# Antibody Fv mutants against Listeria FliJ

The target is the flagellar protein FliJ from Listeria.

Target sequence: MDLIDELNGKILQNRYQLEEMETKERAFLRSEQEVYMLLQDKDNLYYEMQETFSSGSHSPTLQNQQLELQRIQNQLMEEMDTEKYRIRKERIQLEKQEDDLLLERKLAWEKVENK

Starting Fv, with heavy (HC) and light (LC) chains each numbered sequentially: VH: QVQLVQSGAEVKKPGSSVKVSCKASGGTFSHPDISWVRQAPGQGLEYLGEVSLYSGITNYNKKFKGRVTITADKSTSTAYMELSSLRSEDTAVYYCARGSYDDNDNEITLAYWGQGTMVTVSS VL: DVVMTQSPLSLPVTLGQPASISCRSSQSLVTSNGNTYLNWFQQRPGQSPRRLIYKVSNRDSGVPDRFSGSGSGTDFTLKISRVEAEDVGVYYCMQSKQDPPTFGQGTKLEIK

Every structure and binding effect described here is predicted by computation, not measured.

1. The starting Fv is the first template, the running best against which each mutant is compared. The first mutant combines HC I57R with LC K97M. HC Ile57 rests against target Glu22, Glu25 and Arg26, while LC Lys97 only grazes target Thr82 and Tyr85. The mutant is predicted to bind far worse. It yields no reliable model of the complex, so contacts cannot show which edit is responsible.

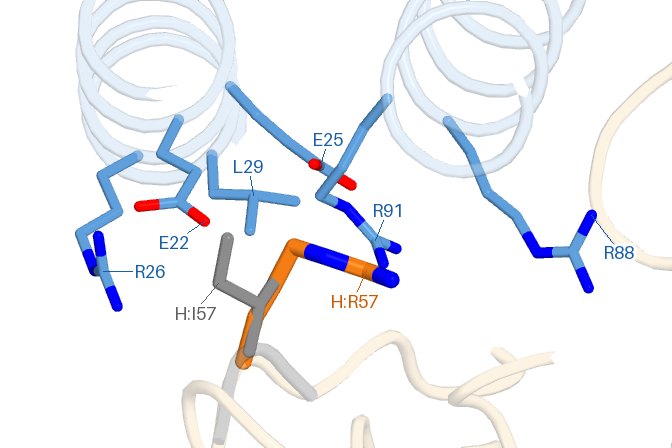
HC I57R overlaid on the template's pose near target Glu22, Glu25 and Arg26, with the old side chain gray, the new one orange and target residues blue. Throughout, dashed lines are the polar contacts of just the one model drawn; the discussion ignores those that don't recur across predictions.

2. HC Y54W/LC P101G changes two packing residues: HC Tyr54 lies against target Glu95, and LC Pro101 against target Tyr85. Predicted binding is far worse, and the Fv has no dependable placement. A bulkier ring or a more flexible CDR-L3 could each be the cause.

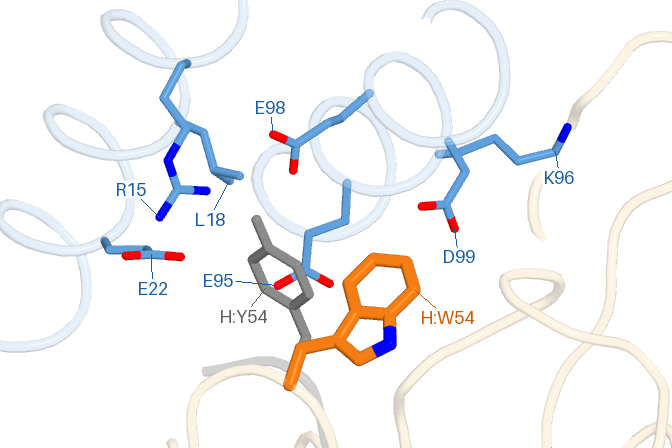
HC Y54W laid onto the template's pose, with target Glu95, Glu98 and Asp99.

3. In HC I57V/LC S96N, the isoleucine against target Glu22, Glu25 and Arg26 is shortened, and the serine that makes a backbone hydrogen bond to target Lys89 is enlarged. This mutant is predicted to bind far worse. The edits are chemically modest, and without a trustworthy structure the size of the loss is unexplained.

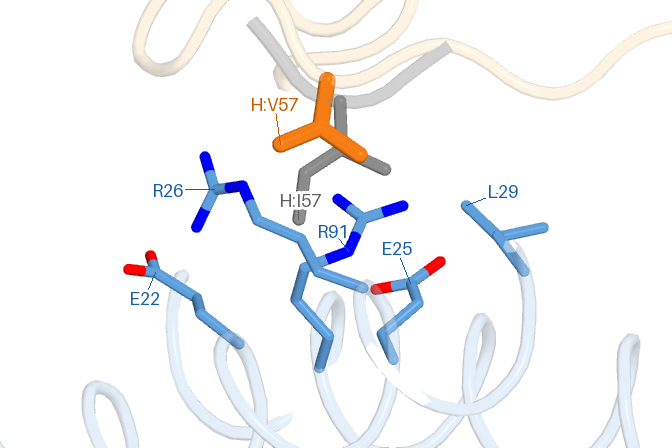
HC I57V overlaid on the template's pose beside target Glu22, Glu25 and Arg26.

4. LC D99E lengthens an acidic side chain by one carbon. LC Asp99 packs against target Lys84 and Tyr85, forms a salt bridge with Lys84 and shares a backbone hydrogen bond with Asp81, close to the like charges of target Glu32 and Asp81. The mutant is predicted to bind far worse. No convincing pose emerges, though the result suggests that keeping the charge is not enough in this template.

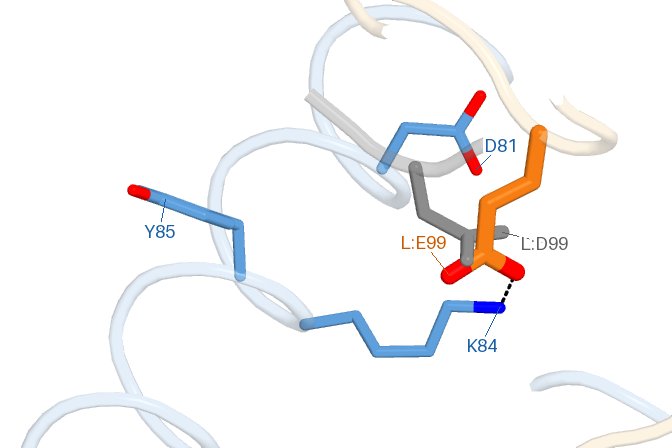
LC D99E with target Asp81, Lys84 and Tyr85.

5. HC Y54R/LC D99E repeats that edit beside target Lys84 and also replaces the tyrosine on target Glu95. The pair is predicted to bind better and becomes the template. HC Arg54 still lies against target Glu95, hydrogen-bonds to its backbone and forms salt bridges with target Glu98 and Asp99. LC Glu99 keeps only the packing on target Lys84, and hydrogen bonds from LC Ser96 to target Lys89 and LC Gln98 to target Glu78 disappear. Only HC Y54R separates this mutant from the previous one, so the arginine accounts for the recovery, probably by complementing an acidic patch.

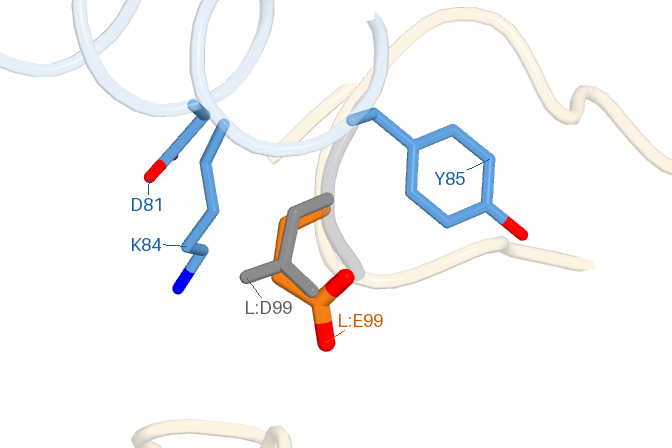
LC D99E in the double mutant, with target Asp81, Lys84 and Tyr85.

6. HC D105Q/LC K97L removes a charge from each chain. HC Asp105 packs and forms a salt bridge with target Lys96, near the like charge of target Asp100; LC Lys97 brushes target Tyr85. Binding is predicted to be worse, and neither edit is kept. HC Gln105 hydrogen-bonds to target Lys96 and makes a backbone hydrogen bond to target Gln93, while LC Leu97 remains marginal. The salt bridge may be worth more than its replacements, although the LC edit could also contribute.

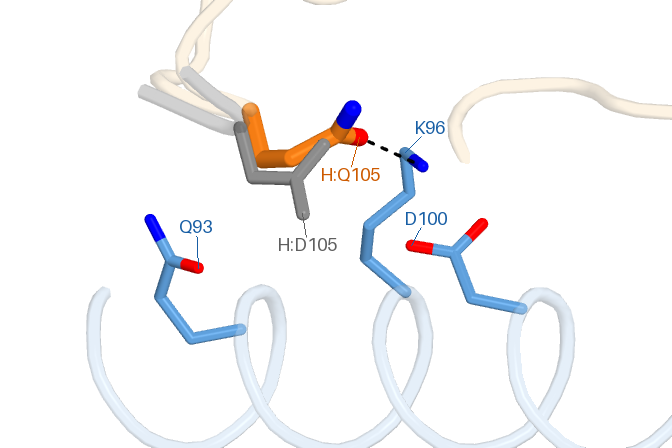
HC D105Q with target Gln93, Lys96 and Asp100.

7. HC N59Y enlarges a residue that scarcely reaches target Glu25, Leu29, Lys84 and Arg88. The mutant is predicted to bind better, and the edit joins the template. HC Tyr59 now packs against those same residues and hydrogen-bonds to target Glu25, and LC Ser96 regains its backbone hydrogen bond to target Lys89. The ring appears to fill space that asparagine leaves open, with a hydroxyl suited to the polar surroundings.

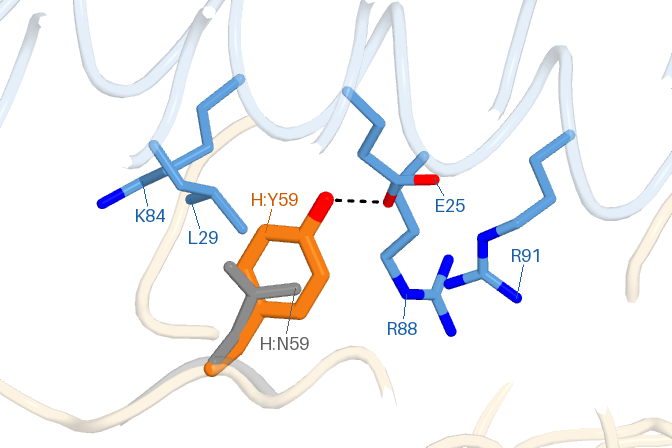
HC N59Y among target Glu25, Leu29, Lys84 and Arg88.

8. HC Y59W/LC Y37F exchanges aromatic residues at the site just filled and at LC Tyr37, which leans on target Lys89. The prediction is for far worse binding. HC Trp59 only skims target Lys84 and Arg88, with no hydrogen bond to Glu25. LC Phe37 retains its packing, but LC Ser96 loses its bond to target Lys89 and LC Pro101 leaves target Tyr85. A poorly fitting tryptophan is the likelier cause, though it is not tested alone.

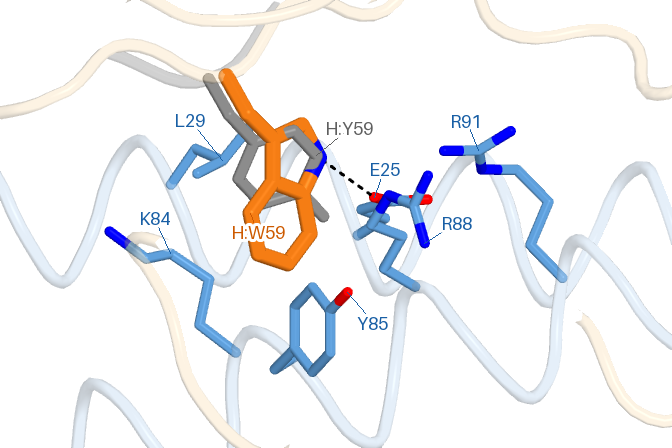
HC Y59W with target Glu25, Leu29, Lys84 and Arg88.

9. HC P32Y/R54K alters two neighbors of target Glu95. HC Pro32 also touches target Ile92, and HC Arg54 pairs with target Glu98 and Asp99. This mutant is predicted to bind better, so both edits are carried forward. HC Tyr32 lies against target Glu95 and Asp99 and hydrogen-bonds to the latter. HC Lys54 keeps the packing on target Glu95 and the salt bridge to Glu98. The two seem to share the acidic patch, and neither can be credited separately.

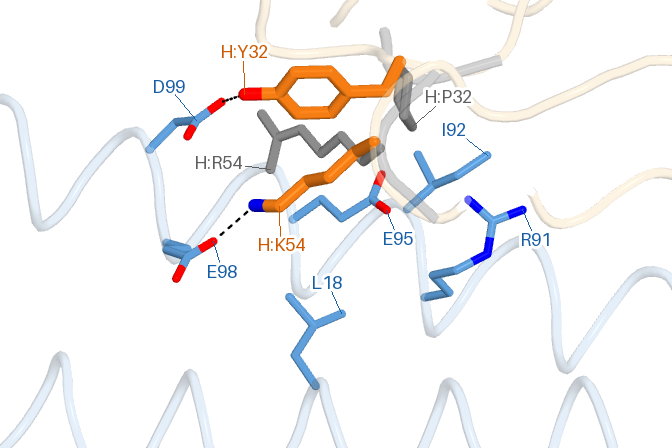
HC P32Y/R54K with target Ile92, Glu95, Glu98 and Asp99.

10. HC K54R/E107T restores arginine beside target Glu95 and Glu98 and replaces HC Glu107, which forms salt bridges with target Arg88 and Lys89 and touches Ile92. Predicted binding is far worse. HC Arg54 keeps the lysine's contacts and reaches target Leu18, but nears the like charge of target Arg15. HC Thr107 packs only against target Tyr85. HC Ser55 gains contact with target Glu22, while HC His31 and Tyr101 both leave target Ile92. Since arginine serves well in an earlier template, the uncovering of target Ile92 is a plausible reason.

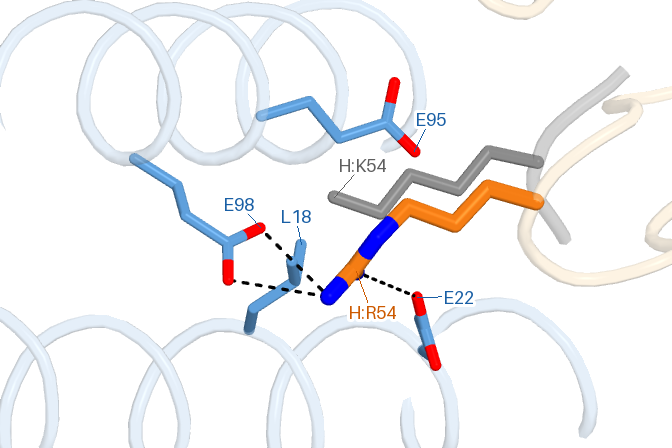
HC K54R with target Leu18, Glu22, Glu95 and Glu98.

11. HC S52Y/T109N edits two residues in glancing contact: HC Ser52 with target Arg91 and Glu95, and HC Thr109 with target Tyr85 and Lys89. The mutant is predicted to bind far worse and cannot be placed with confidence. Tyrosine may lack room here, but the contacts do not settle the cause.

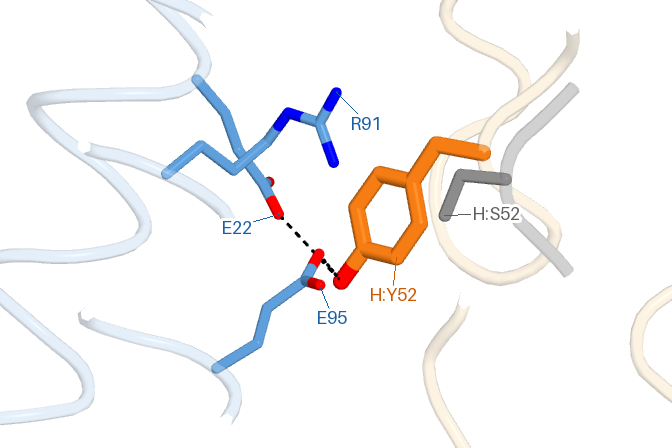
HC S52Y with target Glu22, Arg91 and Glu95.

12. HC S55Y/Y59D replaces the serine that makes a backbone hydrogen bond to target Arg26 and the tyrosine seated among target Glu25, Leu29, Lys84 and Arg88. Far worse binding is predicted, with no reliable pose. Aspartate would give up the ring's packing and put a negative charge near target Glu25, while added bulk at HC position 55 might disturb the loop.

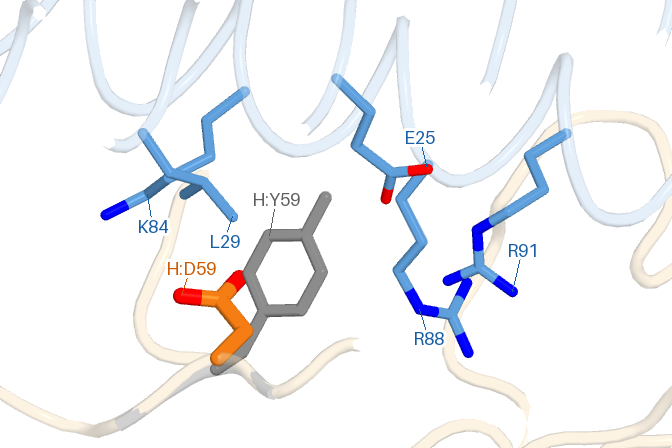
HC Y59D laid onto the template's pose, with target Glu25, Leu29, Lys84 and Arg88.

13. HC E107V puts a small hydrophobic residue in place of the glutamate that pairs with target Arg88 and Lys89 and touches Ile92. It is predicted to bind about as well as the template, which stays unchanged. HC Val107 packs against target Lys89 and Ile92. HC Tyr47 gains a hydrogen bond to target Arg88, and HC Asp105 engages target Gln93. Meanwhile, HC Asp33 loses its salt bridge to target Arg88, and LC Tyr37 and Glu99 lose packing on target Lys89 and Tyr85, respectively. The charge at HC position 107 seems dispensable when packing on target Ile92 survives.

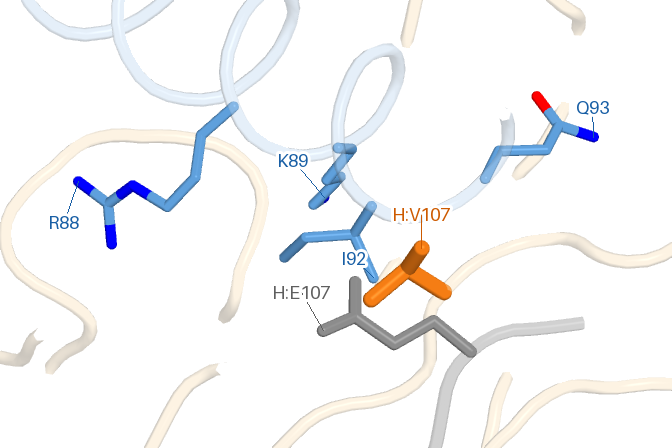
HC E107V with target Arg88, Lys89, Ile92 and Gln93.

14. The next edits are HC E50T/Y101N. HC Glu50 packs and forms a salt bridge with target Arg88; HC Tyr101 covers target Ile92 and Lys96 and hydrogen-bonds to the Ile92 backbone. The mutant is predicted to bind far worse. HC Thr50 has no lasting contact, and HC Asn101 makes only a backbone hydrogen bond to target Lys96. Salt bridges from HC Asp105 to target Lys96 and HC Glu107 to target Arg88 also vanish, suggesting that one or both original residues support their neighbors.

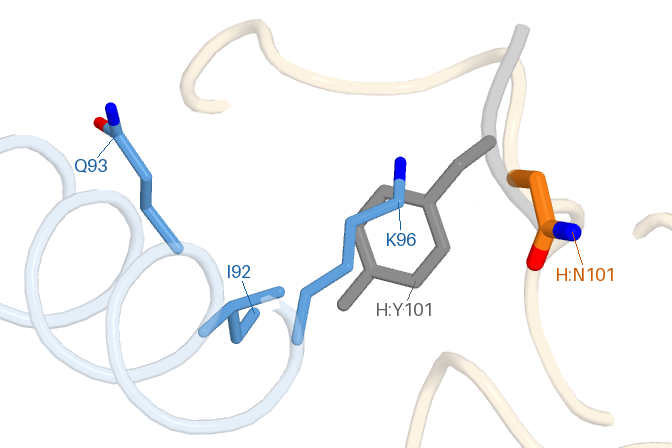
HC Y101N with target Ile92, Gln93 and Lys96.

15. HC S30K/S55V replaces one serine that grazes target Lys96 and Asp99 and another with a backbone hydrogen bond to target Arg26. Binding is predicted to be far worse, and the modelled placement is uncertain. The new lysine might be repelled by target Lys96, or branched valine might strain CDR-H2, but both ideas are conjecture.

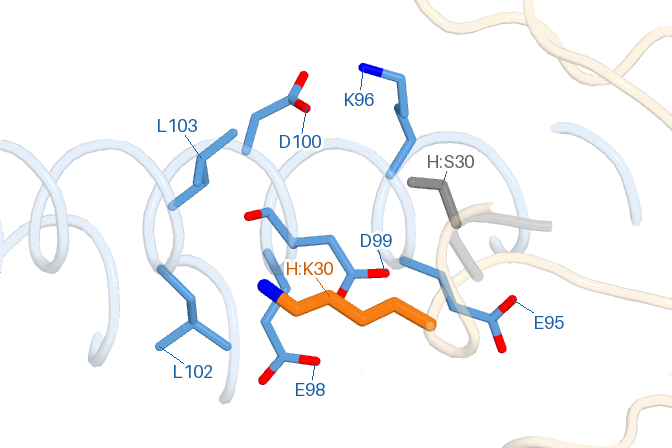
HC S30K overlaid on the template's pose near target Lys96, Asp99 and Asp100.

16. HC E50D/S55W shortens the acid paired with target Arg88 and puts a large ring at the serine bonded to target Arg26. This mutant is predicted to bind far worse, with no credible complex to inspect. Aspartate may fall short of the arginine, or tryptophan may crowd the loop. Every replacement of HC Ser55 comes with a second edit, so its own role remains unproven.

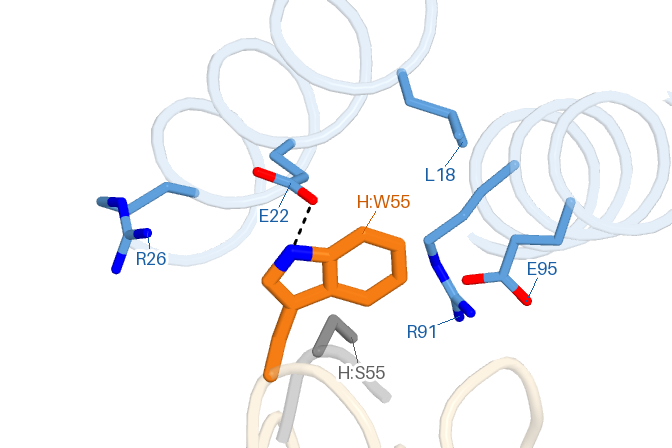
HC S55W with target Leu18, Glu22 and Arg26.

17. HC D33Q/I57R changes the aspartate that forms salt bridges with target Arg88 and Arg91, near Glu95, and the isoleucine on target Glu22, Glu25 and Arg26. Predicted binding is far worse. HC Arg57 gains salt bridges to target Glu22 and Glu25 but presses against positively charged target Arg91, while HC Gln33 only touches target Ile92. HC Ser55 loses its bond to target Arg26, and HC Tyr59 its packing on target Leu29 and Lys84. The new charge pairs apparently cannot repay these losses.

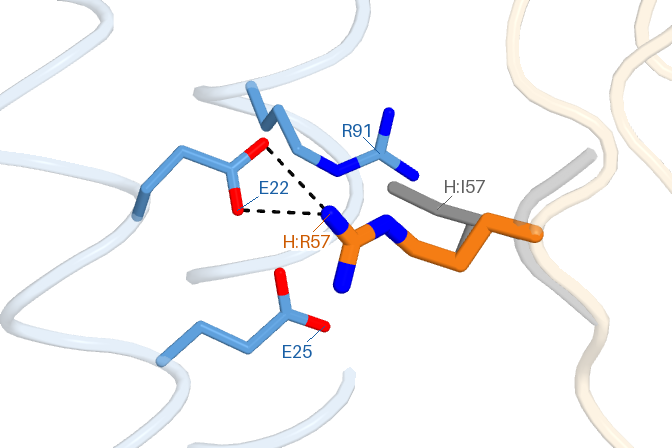
HC I57R with target Glu22, Glu25 and Arg91, the template laid onto the mutant's pose.

The best design is mutant 9, which is predicted to bind far better than the starting Fv and has a confidently modelled interface. Relative to the start, it carries HC P32Y/Y54K/N59Y and LC D99E.

Final sequence: VH: QVQLVQSGAEVKKPGSSVKVSCKASGGTFSHYDISWVRQAPGQGLEYLGEVSLKSGITYYNKKFKGRVTITADKSTSTAYMELSSLRSEDTAVYYCARGSYDDNDNEITLAYWGQGTMVTVSS VL: DVVMTQSPLSLPVTLGQPASISCRSSQSLVTSNGNTYLNWFQQRPGQSPRRLIYKVSNRDSGVPDRFSGSGSGTDFTLKISRVEAEDVGVYYCMQSKQEPPTFGQGTKLEIK

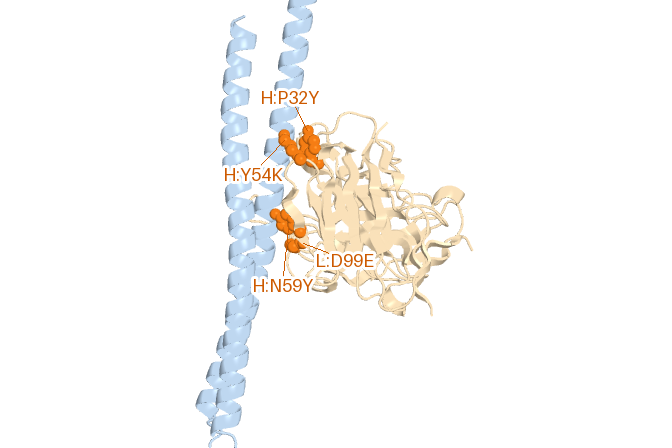
The whole final complex, with the target pale blue, the binder pale orange and side chains that differ from the start as orange spheres.

The predictions favor a binder that matches the changing charge along FliJ's helical surface. The acidic patch of target Glu95, Glu98 and Asp99 suits a positive residue at HC position 54, either arginine or, in the best combination, lysine alongside HC Tyr32. The basic stretch is met by acids: HC Asp33 and Glu50 around target Arg88 and Arg91, and HC Asp105 at target Lys96. Support for keeping these acids comes from double mutants only.

The models also favor closely fitted packing. The clearest single gain is tyrosine at HC position 59, between target Glu25, Leu29, Lys84 and Arg88. Target Ile92 is best kept covered by HC His31, Tyr101 and position 107, where glutamate and valine do about equally well. HC Ser55 and Ile57 hold the region around target Arg26. LC Tyr37 and Ser96 meet target Lys89, LC Gln98 meets target Glu78 and Thr82, and LC Glu99 and Pro101 rest on target Tyr85.

The predictions disfavor LC D99E on its own, and double mutants that put large rings at HC position 52 or 55, put tryptophan at HC position 54, or replace HC Ile57 or Tyr59. Neither a conservative substitution nor a new salt bridge assures better predicted binding, so each edit is best judged together with the neighboring contacts it preserves.